The target is a thioesterase superfamily protein from Lactobacillaceae.

Target sequence: MATINCNDTLAVACHRIFAADLNEHGTLFGGRILDLVDREASIAAMRVERQTVVTATFDHVDFVAPFKIDDSMCLEAYVTGFGSRSIEVFAKVTGEHLKTGDRFLGFTCFATFVIDEPDAQVKFEQVIPTTPEQQQTCAHYADRVALRRQTRQASLALSQHIDTAFPWSNKN

Starting minibinder sequence: SDEEYEDLSLEEIVEILREFAEEHGINLTIEVEDTDLEEVRRYFRFIKRDIAWIAERYSRNISVSFEPDGVWVENVR

Computed backbone of the complex, before any changes:
């Protein structure tokens, strides 16, 4: 059984938020957090096979606490499981209130990436966690896969009924 | 405390980071896009702290990217 350590995939970044990234309420947009997380999580996924990946889904997305001006951000992402052509990544964003030094958890999610190359497959079958956090995030991978499959089936069924015509069509 | 950075050009800031990296055995790659120099000056001591923290805990190969909407300090493998 081919294995890889979570830490061999670990992507860590500190990101300094500029005022231009804040919404009218003085907090970082949730969409911007997802953008930053997608970047960092894709780096972790690419460290598995050194191949281009595409984001397939985000799940278990929790916006735990807002990020404001004068907060520091640290993003951490690592691989938590594999399918034959898919790579699951856990991502978290921690913060520091720079005025007080208090640290907090701001965001967590799982992201699934798919290898872009048509015939390529993931050569690893299992990740090996080495920290208590990694043990928790790597646990239940099979349950998350089962839930994603179930959710995807429902989404595909809905997609057959989504109208893609122009909303202003002159056809009566 | 942090006023020594308020008049620095981006080129001077980059040079300070390169010197800091050399003194601490850090292999530093710096990417510069169009960025907000006033924000960079405001947070520069924290950018240096982030480099040191990643070097100590994760990797001595570090990338710093100055971008229009932020600064990334990131481990490299």
């Amino acid at each position: 059984m081919a294995t890889i350590n979570c830490n061999d995939t670990l992507a860590v970044a500190c990101h300094r938020i500029f005022a231009a990234d804040l919404n009218e309420h003085g907090t970082l947009f949730g969409g911007r957090i997802l953008d930053l997380v997608d970047r960092e999580a894709s780096i972790a996924a690419m460290r598995v096979e050194r191949q281009t990946v595409v984001t397939a889904t985000f799940d278990h997305v929790d916006f735990v606490a807002p990020f404001k001006i004068d907060d520091s951000m640290c993003l951490e992402a690592y691989v938590t499981g594999f399918g034959s052509r898919s790579i699951e990544v856990f991502a978290k964003v921690t913060g520091e209130h720079l005025k007080t030094g208090d640290r907090f958890l701001g965001f967590t999610c799982f992201a699934t990436f798919v290898i872009d190359e048509p015939d390529a497959q993931v050569k690893f079958e299992q990740v090996i966690p080495t920290t208590p956090e990694q043990q928790q995030t790597c646990a239940h991978y099979a349950d998350r896969v089962a839930l994603r499959r179930q959710t995807r089936q429902a989404s595909l069924a809905l997609s057959q009924h989504i109208d893609t015509a122009f909303p202003w069509s002159n056809k009566n | 405390s942090d006023e020594e950075y308020e008049d620095l050009s981006l080129e001077e800031i980059v040079e300070i980071l390169r010197e800091f990296a050399e003194e601490h055995g850090i292999n530093l790659t710096i990417e510069v896009e169009d960025t907000d120099l006033e924000e960079v000056r405001r947070y520069f001591r924290f950018i240096k702290r982030d480099i040191a923290w990643i070097a100590e805990r994760y990797s001595r190969n570090i990338s710093v990217s100055f971008e229009p909407d932020g600064v990334w300090v990131e481990n490299v493998r």

All structures and changes in binding described here are computed predictions, not measurements.

## Variant 1

Combining p.Tyr43Phe and p.Val73Ser in the binder is predicted to be harmful, so the starting design remains the reference, the best design so far. In the binder's second helix, Phe43 still rests against target Arg16 and Leu98 and reaches Phe18, but lacks the hydroxyl that bonds to Asp70. In its third strand, Ser73 preserves backbone pairing with target Cys14. Either replacement could be responsible.

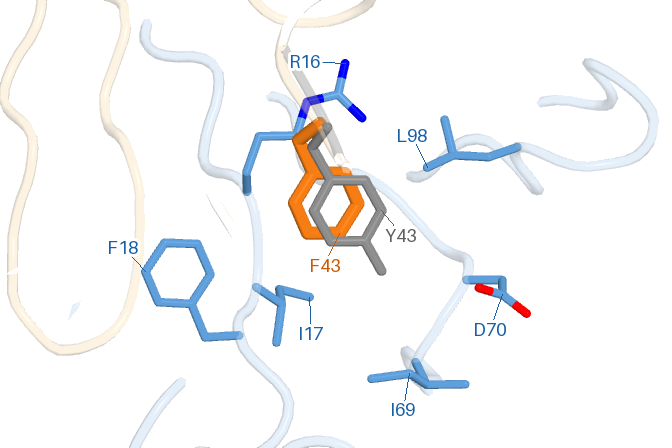
Replacement p.Tyr43Phe near target Arg16, Asp70 and Leu98, with the old side chain gray, the new one orange and target residues blue. Throughout, dashed lines are the polar contacts of just the one model drawn; the text follows the consensus of the predictions, so the two can differ.

## Variant 2

On its own, p.Trp53Phe is predicted to be harmless but no improvement, and the reference stands. From the second helix, tryptophan covers target Cys14 and Cys74, whereas the smaller phenylalanine only grazes Cys14. The extra coverage apparently contributes little in this setting.

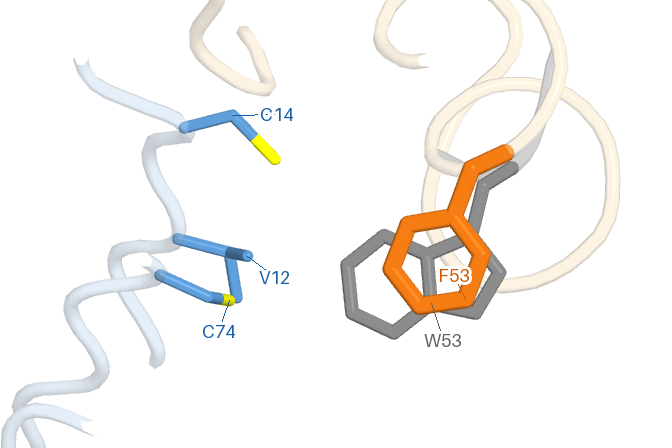
Replacement p.Trp53Phe beside target Val12, Cys14 and Cys74.

## Variant 3

The replacement p.Tyr43Gln is expected to enhance affinity, and this variant becomes the reference. Glutamine stays against target Arg16, gives up the contacts with Asp70 and Leu98, and hydrogen-bonds to the Ile17 backbone. Binder Phe46 now also meets target Arg16. A flexible, neutral amide may fit this partly polar site better than a rigid ring.

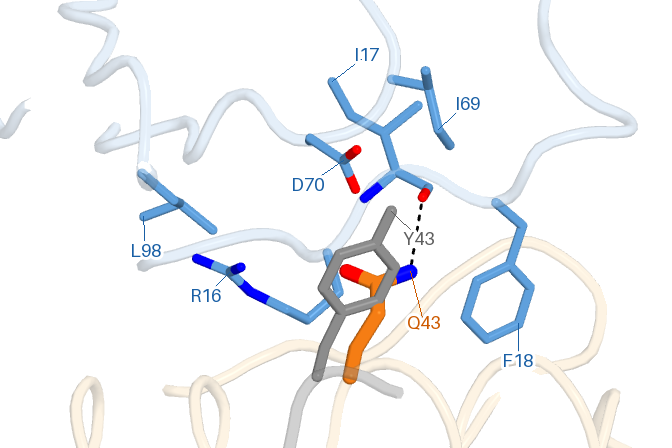
Replacement p.Tyr43Gln among target Arg16, Ile17, Asp70 and Leu98.

## Variant 4

Together, p.Asp2Asn and p.Arg49His are expected to reduce affinity sharply, and neither is kept. Binder position 2, in a loop, has no lasting target contact in either form. Arg49, on the binder's second helix, forms a salt bridge with target Glu96, which histidine scarcely reaches. That loss is the likeliest visible cause, although this pair cannot separate the two effects.

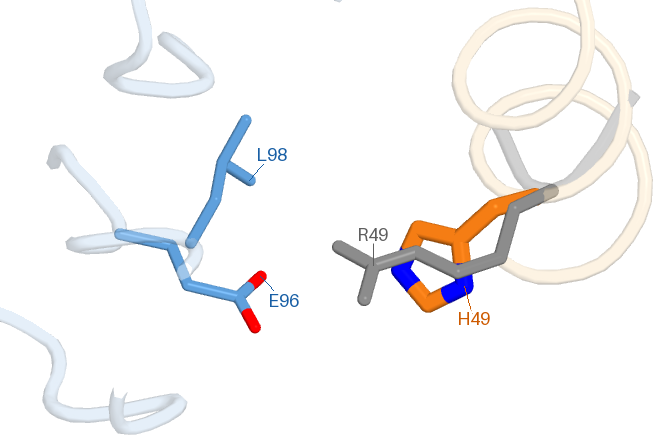
Replacement p.Arg49His near target Glu96 and Leu98.

## Variant 5

Taken alone, p.Arg49His is predicted to be harmful, leaving the reference unchanged. A hydrogen bond to target Glu96 replaces the salt bridge, suggesting that a shorter, mostly neutral side chain cannot stand in for arginine. The penalty is milder than with p.Asp2Asn present, though no contact at binder position 2 explains why.

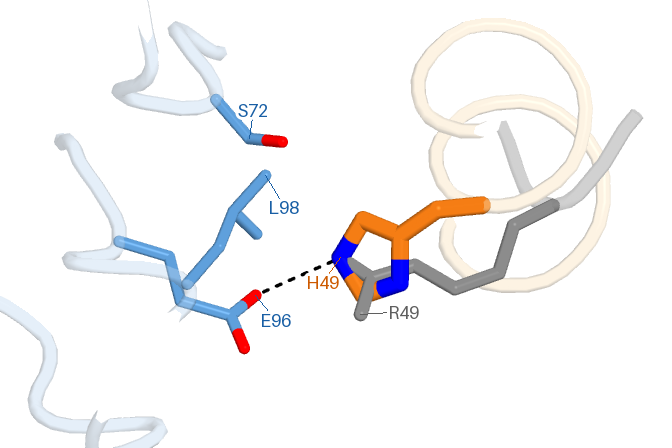
Replacement p.Arg49His with target Ser72, Glu96 and Leu98.

## Variant 6

With p.Val73Glu, reduced affinity is expected, and valine stays. Backbone pairing with target Cys14 survives, and glutamate even adds side-chain contact there, but binder Asn75 loses its hydrogen bonding to target Arg47. Valine's strong preference for strand geometry may help hold this segment in position.

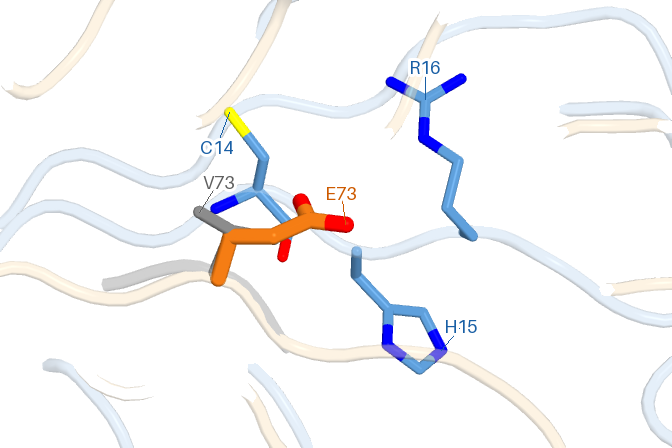
Replacement p.Val73Glu alongside target Cys14, His15 and Arg16.

## Variant 7

The pairing of p.Thr29Glu with p.Arg49His is predicted to be harmful and is set aside. Position 29, in the binder's first strand, makes no persistent target contact before or after. Binder His49 merely brushes target Ser72, Glu96 and Leu98. The missing salt bridge, common to every histidine variant, again offers the simplest explanation.

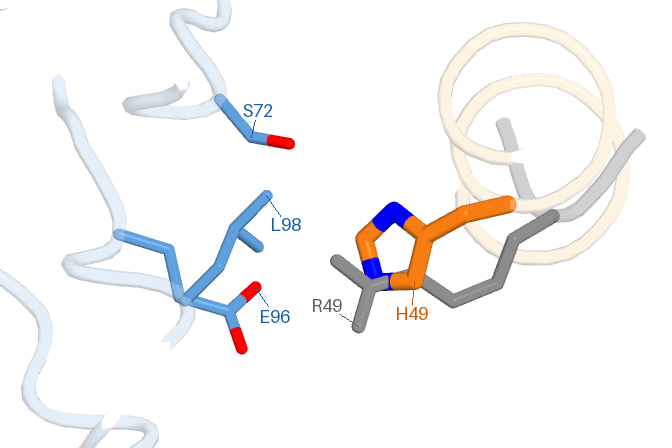
Replacement p.Arg49His beside target Ser72, Glu96 and Leu98.

## Variant 8

Introducing p.Glu39Lys with p.Val73Ala is predicted to be very harmful, so the reference holds. On the second helix, Lys39 remains against target Phe18 but hydrogen-bonds to its backbone instead of that of Ala19. Binder Ala73 still pairs with target Cys14, while binder Gln43 loses its bond to target Ile17. Charge reversal and a weaker strand former could each contribute.

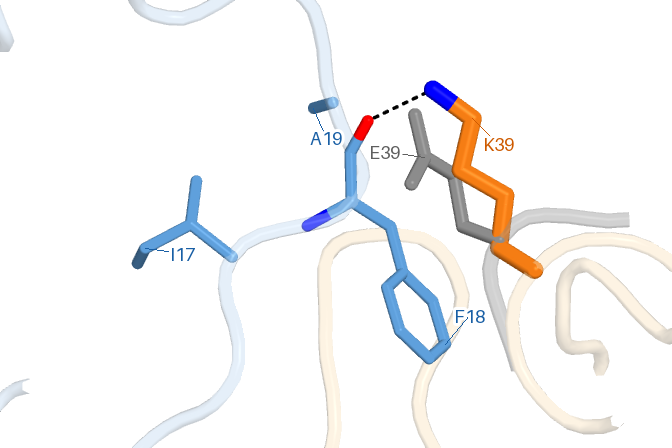
Replacement p.Glu39Lys near target Ile17, Phe18 and Ala19.

## Variant 9

Jointly, p.Asp36Asn and p.Asn75Met are predicted to be helpful, and both enter the reference. Binder loop residue 36 loses its charge but still leans on target Phe18. In the third strand, Met75 retains backbone pairing and side-chain contact with target Val12, while giving up asparagine's other hydrogen bonds to Leu10, Val12 and Arg47. Binder Tyr58 gains a hydrogen bond to target Glu76. A nonpolar side chain plausibly suits the surface around target Val12, but neither replacement can be credited alone.

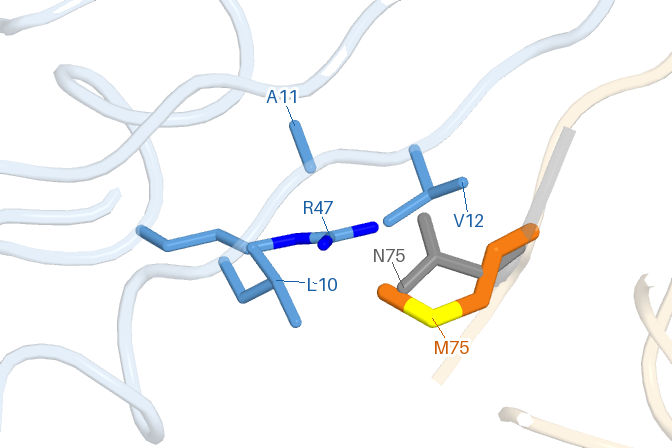
Replacement p.Asn75Met among target Leu10, Ala11, Val12 and Arg47.

## Variant 10

The combination of p.Phe46Gly and p.Trp53Phe is expected to enhance affinity and is carried forward. Gly46 largely withdraws from target Arg16 and Leu98, while binder Arg49 settles against Leu98 and binder Gln43 bonds to the target's Ile69 backbone. Binder Phe53 now lies against target Cys14, Cys74 and Arg103. Since p.Trp53Phe was neutral in an earlier background, removing the ring at binder position 46 may let the helix seat differently, despite glycine's usual cost to helices.

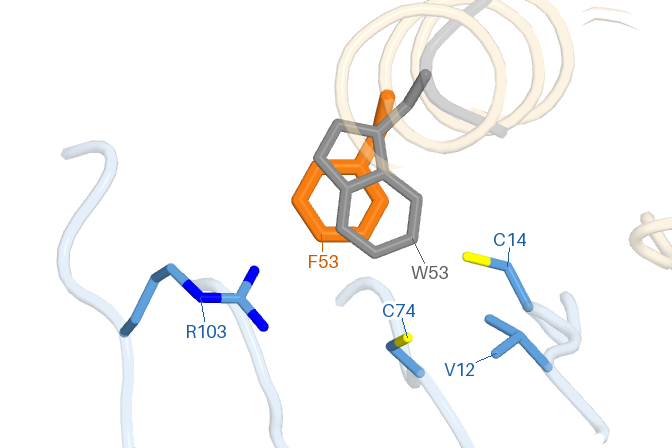
Replacement p.Trp53Phe with target Cys14, Cys74 and Arg103.

## Variant 11

For p.Pro68Phe, a large reduction in affinity is expected, and proline is retained. This binder loop residue only skims target Phe18 in the reference, and the variant cannot be placed reliably on the target. Proline may shape the turn into the third strand, or the ring may lack room, but there are no dependable new contacts to decide between these ideas.

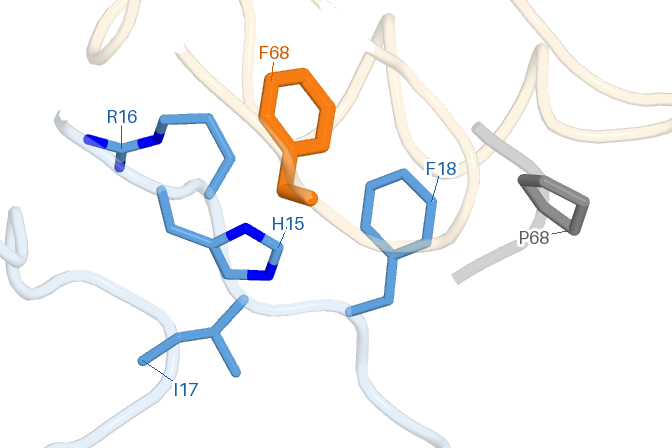
Replacement p.Pro68Phe, overlaid on the reference's pose, near target His15, Arg16, Ile17 and Phe18.

## Variant 12

Making p.Val71Asp and p.Glu74Phe together is predicted to be severely harmful, and both are dropped. In the reference's third strand, Val71 pairs with the backbone of target Arg16 and nestles against Arg16 and Phe18, while binder Glu74 touches target Ala13. The variant yields no trustworthy bound arrangement. Burying a charged, poor strand former in place of valine is a plausible cause, though not an isolated one.

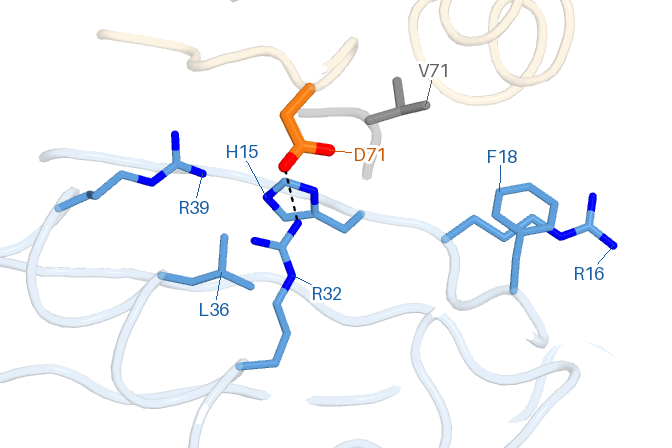
Replacement p.Val71Asp with target His15, Arg16, Phe18 and Arg32.

## Variant 13

The neighboring replacements p.Trp72Phe and p.Glu74Lys are expected to reduce affinity and are not adopted. Binder Phe72 still meets target His15, Leu36 and Arg39, but loses tryptophan's reach to Ala13 and Leu75 and its hydrogen bond to His15. Binder Lys74 turns a like-charge approach to target Glu40 into a salt bridge, yet sits close to the positive Arg39. The smaller ring, the new repulsion or both may outweigh that bridge.

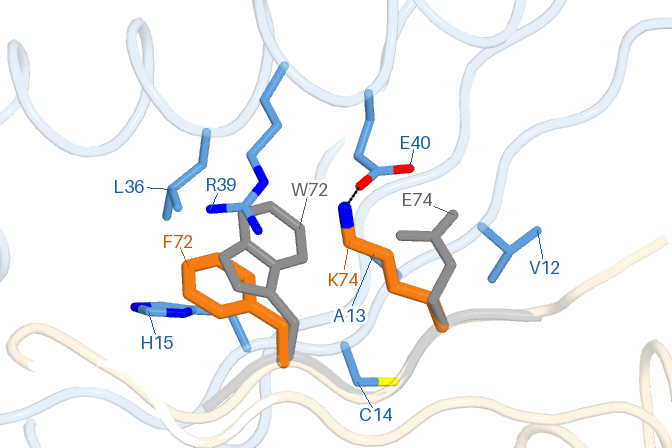
Replacements p.Trp72Phe and p.Glu74Lys among target Ala13, His15, Leu36, Arg39 and Glu40.

## Variant 14

When p.Gln43Glu accompanies p.Glu67Lys, the effect is predicted to be harmful, and the reference stays. Binder Glu43 gains a salt bridge with target Arg16 but loses the hydrogen bonds to the Ile17 and Ile69 backbones, perhaps because a carboxylate cannot donate them. In the binder's second strand, Lys67 faces target Arg39 with a like charge where glutamate forms a salt bridge. Either change could account for the result.

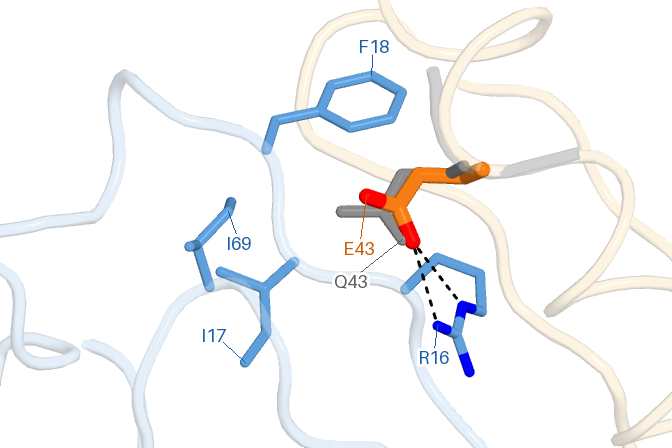
Replacement p.Gln43Glu beside target Arg16, Ile17, Phe18 and Ile69.

## Variant 15

As a pair, p.Glu67Asn and p.Glu74Asp are predicted to be harmless, without displacing the reference. Binder Asn67 gives up the salt bridge to target Arg39, but binder Asp74 forms one instead, while remaining near the negative target Glu40. The changes may cancel, suggesting that this arginine accepts an acidic partner from either position.

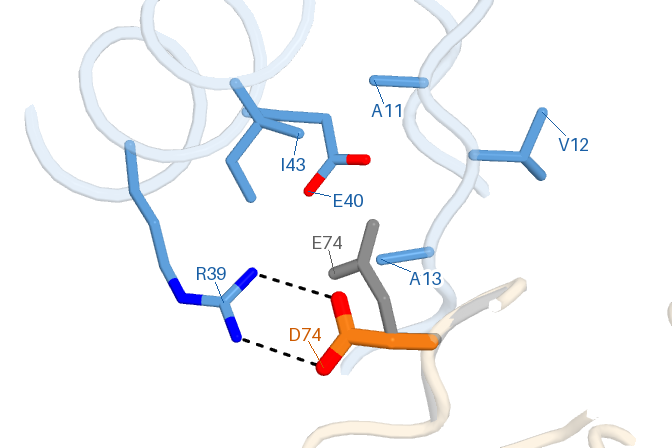
Replacement p.Glu74Asp near target Ala13, Arg39 and Glu40.

## Variant 16

The single replacement p.Asp69Phe is expected to reduce affinity, so aspartate remains. From the loop before the binder's third strand, Asp69 holds target Arg32 through a salt bridge, close contact and a hydrogen bond from its own backbone. Phenylalanine makes only glancing contact with Arg32 and nearby target residues. Added hydrophobic bulk appears a poor exchange for charge complementarity here.

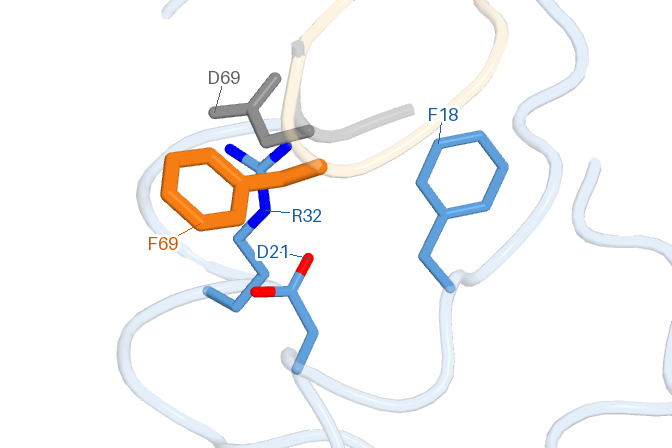
Replacement p.Asp69Phe with target Phe18, Asp21 and Arg32.

## Variant 17

Restoring the original residue through p.Gln43Tyr is predicted to be harmful, and glutamine is kept. Tyrosine lies against target Arg16, Ile17 and Phe18 and preserves the Ile17 backbone bond, but loses glutamine's hydrogen bonds to Arg16 and the Ile69 backbone. Along the binder helix, Ile47, Arg49 and Phe53 lose contact with target Arg16, Leu98 and Cys74, respectively, in their side-chain packing. The ring may therefore disturb how the whole helix sits.

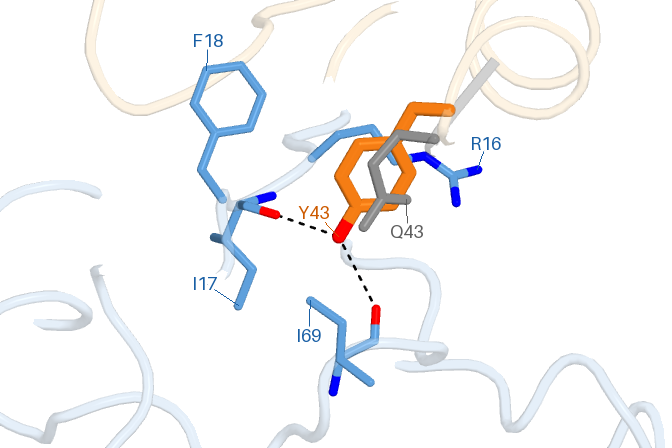
Replacement p.Gln43Tyr among target Arg16, Ile17, Phe18 and Ile69.

## The resulting design

The best design overall is variant 10, carrying p.Asp36Asn, p.Tyr43Gln, p.Phe46Gly, p.Trp53Phe and p.Asn75Met. It is predicted to bind far better than the starting design, and its interface is modelled with confidence.

Final sequence: SDEEYEDLSLEEIVEILREFAEEHGINLTIEVEDTNLEEVRRQFRGIKRDIAFIAERYSRNISVSFEPDGVWVEMVR

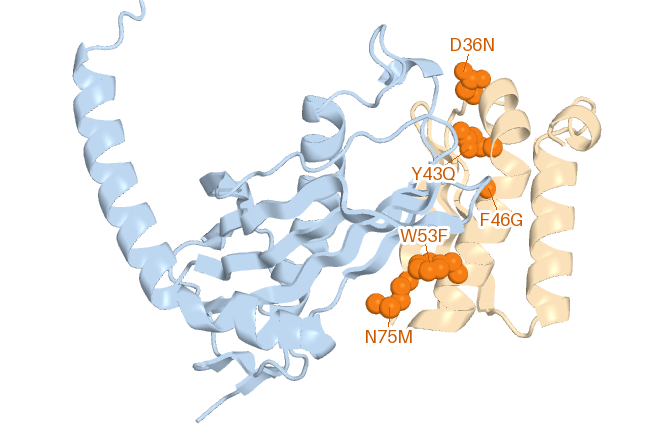
The whole final complex, with the target pale blue, the binder pale orange and side chains that differ from the start as orange spheres.

## What the target asks of a binder

The predictions favor a binder strand whose positions 71, 73 and 75 pair with the backbones of target Arg16, Cys14 and Val12. The preferred version has valines at 71 and 73, a large, hydrogen-bonding tryptophan at 72 and nonpolar methionine at 75, although only position 73 is tested alone. Nearby, acidic binder residues meet target arginines: Asp69 serves Arg32, and either Glu67 or Asp74 serves Arg39.

On the binder's second helix, they favor a neutral amide at 43, arginine at 49 opposite target Glu96, and glycine at 46 combined with phenylalanine at 53. Binder Asn36 and Glu39 rest against target Phe18, and binder Asp50, never varied, forms a salt bridge with target Arg16.

The predictions argue against aromatic rings at binder positions 43, 68 and 69, histidine at 49 and glutamate at 73. On the less direct evidence of paired replacements, they also disfavor acids at 43 and 71, a smaller ring at 72, and lysine at 39, 67 or 74.